Client: The target is a growth inhibitor from Pleurocapsales: MNVQRGEIIRINLNPTSGREQQGKARPCLVISNSKFNHRRKMVIVLPITNTIKPKIKTLVPLPDNLSITGSVDTEQVRNLDLSDRWWKTTGVVLDQDLTDYMVGMLTTLLSC

The starting nanobody is: DVQLVESGGGSVQAGGSLRLSCAASGKTFILLGMGWFRQAPGKEREGVAAGLSYSPKTYYADSVKGRFTVSLDNAENTVYLQMNSLKPEDTALYYCAASNVPRNRLLDPSVYDYWGQGTQVTVSS

This is the structural model for those sequences.
Amino acid sequence: MNVQRGEIIRINLNPTSGREQQGKARPCLVISNSKFNHRRKMVIVLPITNTIKPKIKTLVPLPDNLSITGSVDTEQVRNLDLSDRWWKTTGVVLDQDLTDYMVGMLTTLLSC
Amino acid sequence: DVQLVESGGGSVQAGGSLRLSCAASGKTFILLGMGWFRQAPGKEREGVAAGLSYSPKTYYADSVKGRFTVSLDNAENTVYLQMNSLKPEDTALYYCAASNVPRNRLLDPSVYDYWGQGTQVTVSS
């Protein structure tokens, strides 16, 4: 399994509950490093939504010139088992600096 | 919603220095890119210098490399342009610009969503 940090993949996120991001083929940004992904056959991801709400700072828009559009929801981190879920690569990889920014937004929710 | 207000323009002799600043005020957008542009009479607006709030990378027009330094203060939504070794050909109306989307081509004016009114820089020989 050669999923890398910064890659956007589609994953079946279901089952979910309440206000959790859902979907059978949801685009998600991989934020876990390749060593973890390979050894554990898991990924830590941030789902992507079609919602664009500029006033919500944790909902970060994707760059304009990608084949995937929408915003990364940095509040809805998931750790998912890829060996037992449907998933597919999109071929899109974000710049490392932008991926770092997404992780930084998530981190603001975890620190004091 | 977002207003950009430039300051620091003025007149200076060749070889002198000026520091421009541009503060973004107004609503809640997180600004991800900011840059400086200039326009001399009879010429097209050209990119001068730009930076990203999430990366230390900065971008400069060839004509200003080594003389101008752009910097961003993310906490204050402010971009600065330190202009050293000024030449008469640097005389122009200088504009601040900002984007709330991650952008490539930061010296291309078409990628910016918000613009200031401009501040005049005049360099006399």

Consultant: All structures and binding effects here come from computational prediction, not measurement.

Client: Numbering each chain sequentially, the first step edits the binder with Phe29→Tyr in CDR1 and Asn104→Thr in CDR3. Neither original residue has reliable contacts, since the starting design has no credible pose. Say what this does to the interaction.

Consultant: It tightens the predicted interaction. Tyr29 rests against target Pro54 and Lys55, while Thr104 grazes target Asn65. Either edit could be responsible, and both carry forward.

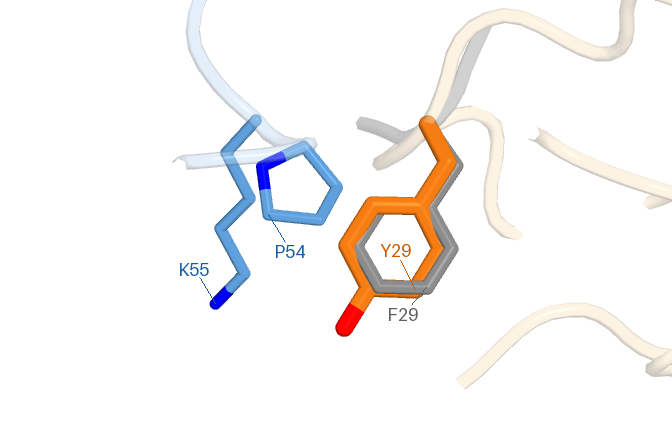
Phe29→Tyr beside target Pro54 and Lys55, with the old side chain gray, the new one orange and the target blue. Only one of the repeated predictions is pictured each time, with dashes for its possible hydrogen bonds; the text follows the consensus of the predictions, so the two can differ.

Client: Binder Lys57, in CDR2, forms a salt bridge with target Asp95. In the model, does Lys57→Arg tighten or loosen the complex?

Consultant: Neither, so lysine stays. Arginine reaches both target Asp95 and Asp97, but binder Lys27 comes close to target Lys55, and those like charges may offset the gain.

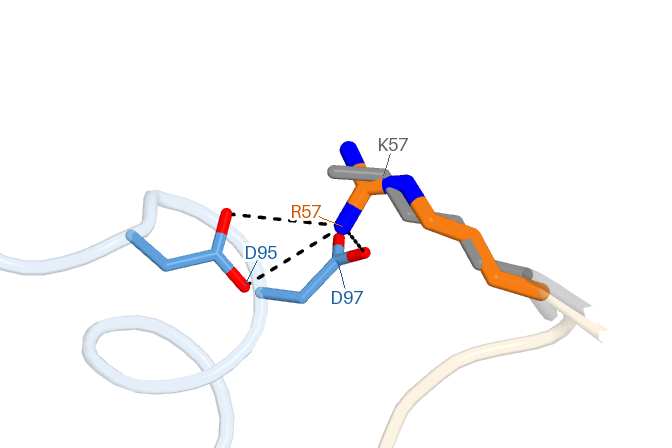
Lys57→Arg with target Asp95 and Asp97.

Client: What consequence do Tyr29→Met, Pro102→Asp and Thr104→Asn have for binding? Binder Pro102, in CDR3, lies against target Pro61, Pro63 and Leu98; the other two touch the target as before.

Consultant: Predicted binding becomes much weaker, with no reliable pose. A charge against that nonpolar patch is a plausible cause, though the three edits cannot be separated here.

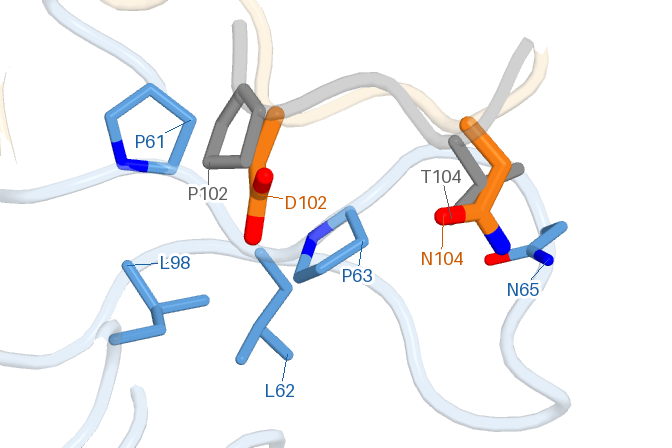
Pro102→Asp and Thr104→Asn, overlaid on the earlier pose, near target Pro61, Pro63, Asn65 and Leu98.

Client: Binder Thr28 brushes target Pro54 and Lys55, and binder Tyr54, in CDR2, sits against target Asp97, Leu98 and Tyr101. Say what Thr28→Asn with Tyr54→Arg does.

Consultant: It loosens the predicted interaction severely, leaving no trustworthy pose. I suspect the loss of the ring against the target's helix, but Asn28 may contribute.

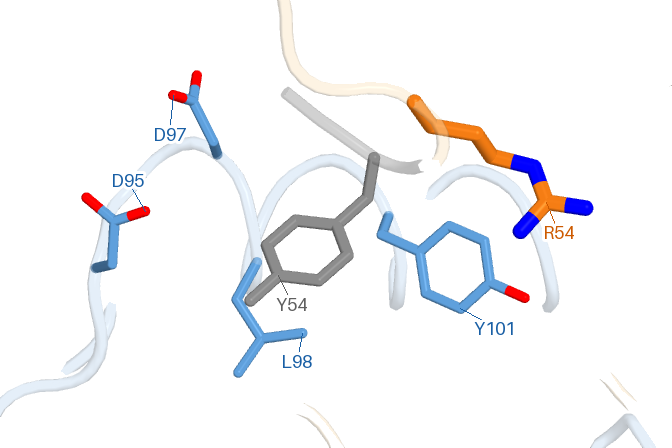
Tyr54→Arg, overlaid on the earlier pose, near target Asp97, Leu98 and Tyr101.

Client: Binder Leu32, in CDR1, contacts target Tyr101. Does Leu32→Tyr tighten or loosen the modelled complex?

Consultant: It tightens it greatly, giving the best design so far. Tyr32 keeps target Tyr101 and adds Val60 and Pro61, so the larger ring probably fills the space between helix and strand. Binder Lys57 also gains a salt bridge to target Asp97, while binder Pro102 loses target Pro63.

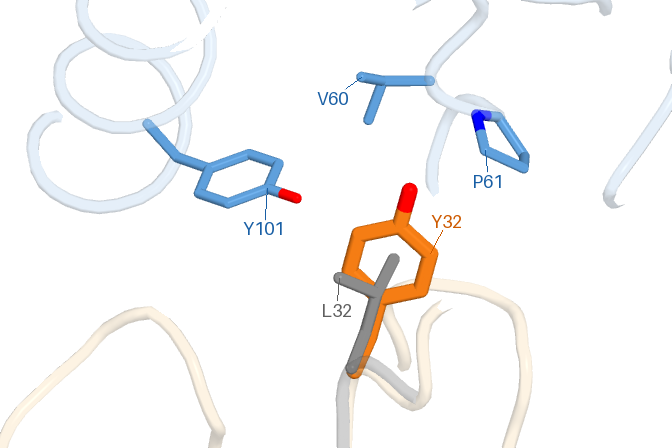
Leu32→Tyr with target Val60, Pro61 and Tyr101.

Client: What follows from Pro56→Lys with Thr104→Gln? Binder Pro56, in CDR2, has no steady contact, and Thr104 just reaches target Asn65.

Consultant: Predicted binding becomes far weaker, and the pose is uncertain. Those sparse contacts don't explain it; proline may shape its loop, or glutamine may fit poorly.

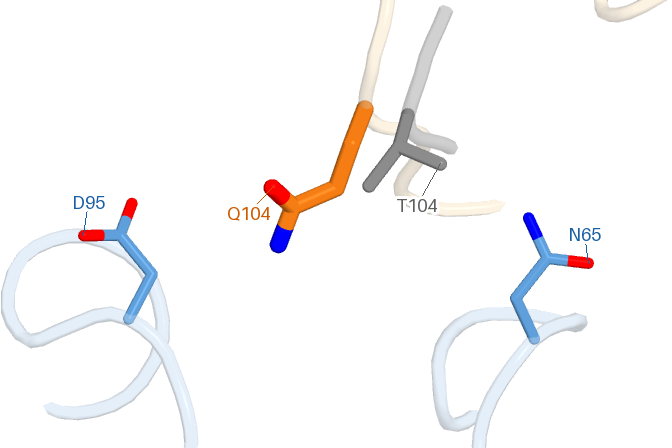
Thr104→Gln near target Asn65 and Asp95.

Client: Say what Thr28→Asp, Leu31→Ile and Asn100→Leu do together. Binder Thr28 now leans on target Lys55, Leu31 has no lasting contact, and Asn100, in CDR3, skims target Pro54 and Pro61.

Consultant: Nothing notable; the predicted interaction holds, and none is kept. Asp28 still meets target Lys55, Ile31 stays uninvolved, and Leu100 grazes only Pro61. Binder Val101 trades target Pro61 for Pro63, and Tyr29 loses Lys55, so contacts seem to shift without improving.

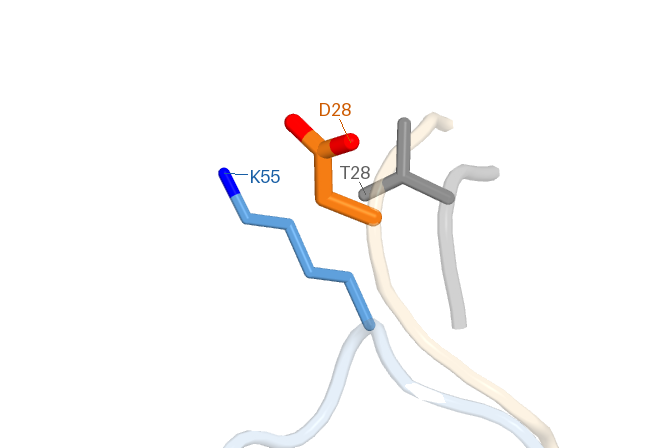
Thr28→Asp beside target Lys55.

Client: Binder Ser53, in CDR2, makes no steady contact. In the model, does Ser53→Thr tighten or loosen the complex?

Consultant: Neither. Threonine doesn't engage the target either, so its extra methyl presumably adds nothing. Serine stays.

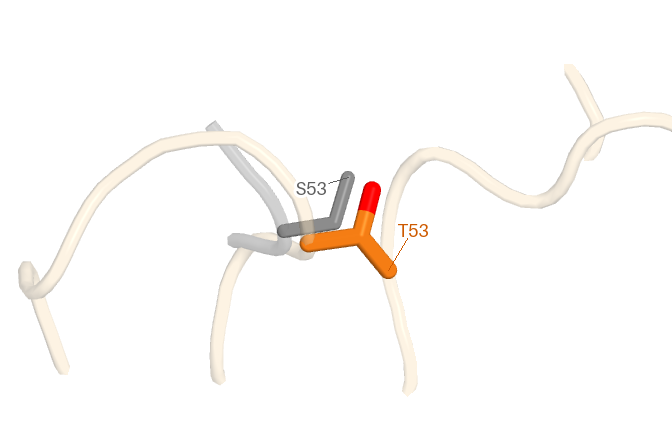
Ser53→Thr, with no target residue close enough to draw.

Client: Binder Ile30, in CDR1, rests on target Lys57, and Thr104 remains at the edge of target Asn65. What do Ile30→Glu and Thr104→Tyr mean for binding?

Consultant: It is predicted to weaken sharply, with no dependable pose. Glutamate might have paired with the lysine, but may instead sacrifice nonpolar packing; alternatively, tyrosine may be too bulky at 104.

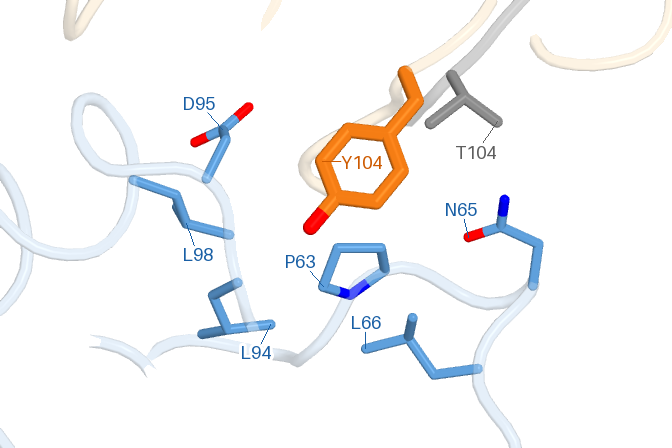
Thr104→Tyr near target Pro63, Asn65, Asp95 and Leu98.

Client: Say what Pro102→Asp does alone. The proline now contacts target Pro61 and Leu98.

Consultant: It loosens the predicted interaction drastically, and no convincing pose remains. This edit is therefore enough to do the damage. It probably costs both nonpolar contact and proline's restraint on the loop.

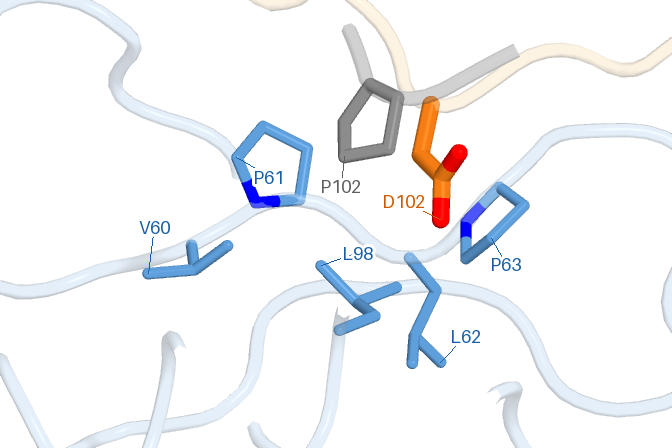
Pro102→Asp, overlaid on the earlier pose, near target Pro61, Pro63 and Leu98.

Client: Does Ile30→Trp, at the binder position touching target Lys57, tighten or loosen the modelled complex?

Consultant: It loosens it. Tryptophan touches more of the target, spanning Lys55, Ile56 and Lys57, yet its bulk may keep neighboring residues from seating well.

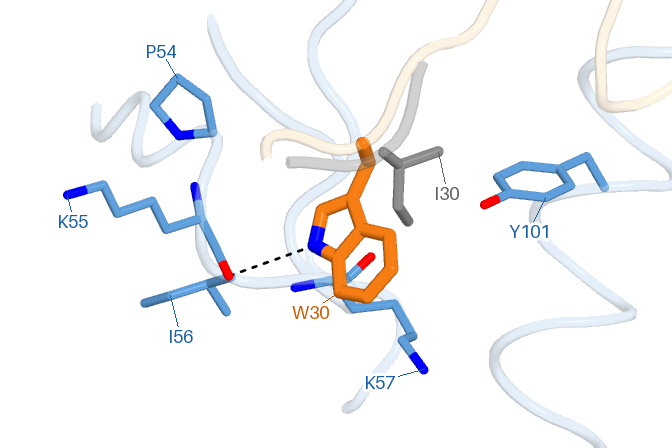
Ile30→Trp along target Lys55, Ile56 and Lys57.

Client: What is the effect of Tyr32→Phe with Pro102→Val? Binder Tyr32 covers target Val60, Pro61 and Tyr101, and Pro102 meets Pro61 and Leu98.

Consultant: Predicted binding becomes much weaker, without a reliable pose. Both replacements are nonpolar, so greasiness alone seems insufficient. The tyrosine hydroxyl, the proline ring or both may matter.

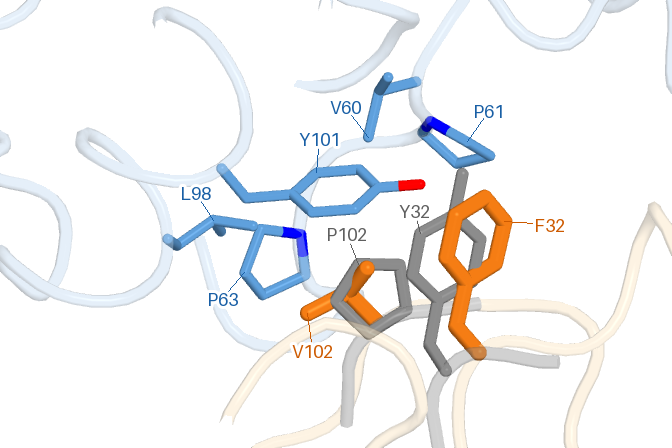
Tyr32→Phe and Pro102→Val near target Val60, Pro61, Leu98 and Tyr101.

Client: Binder Ser55, in CDR2, touches and hydrogen-bonds to target Asp97. Say what Ser55→Asp does alongside Pro102→Ile, again facing target Pro61 and Leu98.

Consultant: The predicted interaction loosens greatly, and the pose becomes doubtful. Asp55 would put one negative charge beside another, and isoleucine cannot restrain the backbone like proline. Either could be responsible.

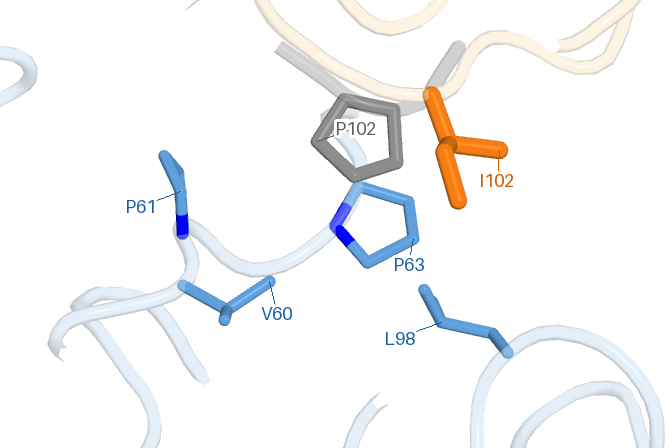
Pro102→Ile, overlaid on the earlier pose, near target Pro61 and Leu98.

Client: In the model, does Ile30→Val, against target Lys57, tighten or loosen the complex?

Consultant: Neither, and isoleucine stays. Valine keeps that contact, suggesting that a compact branched side chain is sufficient.

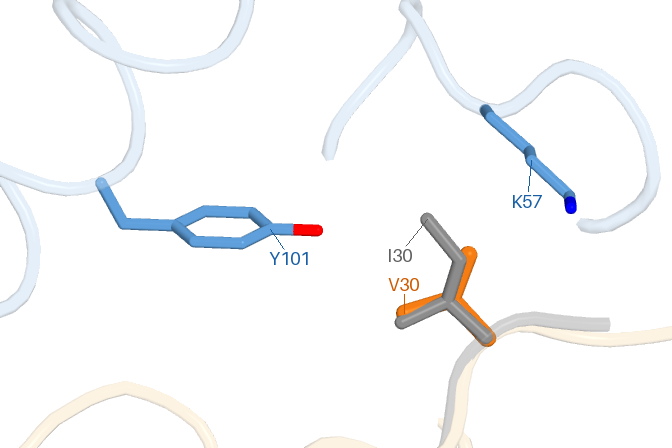
Ile30→Val near target Lys57 and Tyr101.

Client: Binder Tyr29 lies against target Pro54 and Lys55. What consequence does reverting it, Tyr29→Phe, have?

Consultant: Essentially none for predicted binding, so tyrosine stays. Phenylalanine keeps only target Pro54, while binder Arg103 picks up target Asp64. The hydroxyl looks dispensable here, hinting that Thr104 mattered in the first step, though Tyr32 has arrived since.

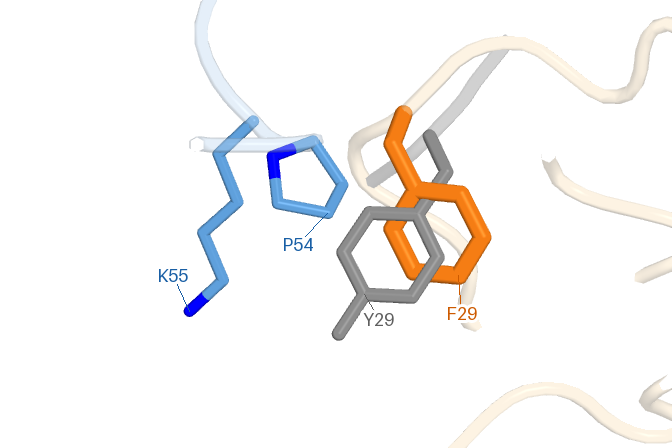
Tyr29→Phe with target Pro54 and Lys55.

Client: Say what Thr28→Asp, Gly33→Ala and Asn100→Leu do. Binder Thr28 contacts target Lys55, Gly33 in CDR1 has no steady partner, and Asn100 lightly touches target Pro54 and Pro61.

Consultant: They tighten the predicted interaction, and all are kept. Asp28 stays on target Lys55 and Leu100 settles onto Pro54. Binder Arg103 gains contact with target Asp64, and Thr104 hydrogen-bonds to Asn65. Ala33 makes no steady contact but may brace the loops. Asp28 and Leu100 brought no gain earlier alongside Ile31, so either adding Ala33 or retaining Leu31 could explain the difference.

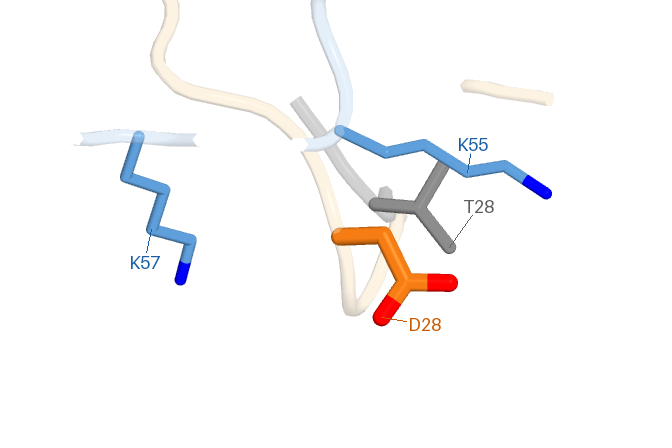
Thr28→Asp near target Lys55 and Lys57.

Client: Which design is best overall?

Consultant: That last one, carrying Thr28→Asp, Phe29→Tyr, Leu32→Tyr, Gly33→Ala, Asn100→Leu and Asn104→Thr. It is predicted to bind far better than the start, with moderate confidence in its interface: DVQLVESGGGSVQAGGSLRLSCAASGKDYILYAMGWFRQAPGKEREGVAAGLSYSPKTYYADSVKGRFTVSLDNAENTVYLQMNSLKPEDTALYYCAASLVPRTRLLDPSVYDYWGQGTQVTVSS

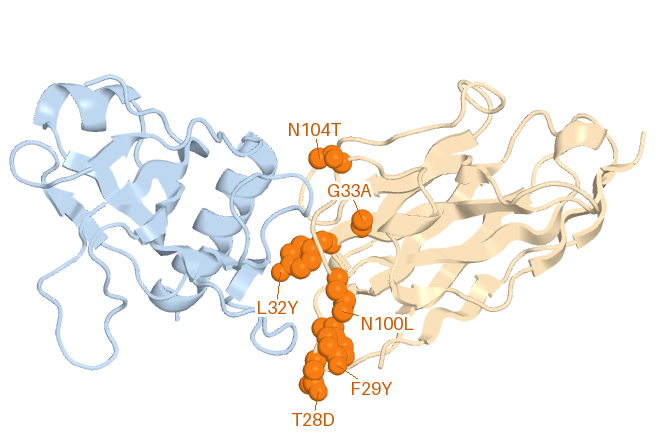
The final complex, with the target pale blue, the binder pale orange and the changed side chains as orange spheres.

Client: What does this target want from a binder?

Consultant: The predictions favor shape-matched packing on target Val60, Pro61, Leu98 and Tyr101, supplied by binder Tyr32, Tyr54, Val101 and Pro102. Single edits support Tyr32 and Pro102 most clearly. Against the target's loop from Pro54 to Lys57, they favor an aromatic ring at binder position 29 and a compact branched residue at 30, with Asp28 and Leu100 alongside.

Polar partners complete the modelled interface: binder Lys57 pairs with target Asp95 and Asp97, Ser55 with Asp97, Arg103 with Asp64, and Thr104 with Asn65.

The predictions argue against aspartate at binder position 102 and tryptophan at 30. Other replacements of Pro102, or of Tyr32, Tyr54, Ser55, Pro56 or Thr104, also look risky, though those losses all come from combined edits.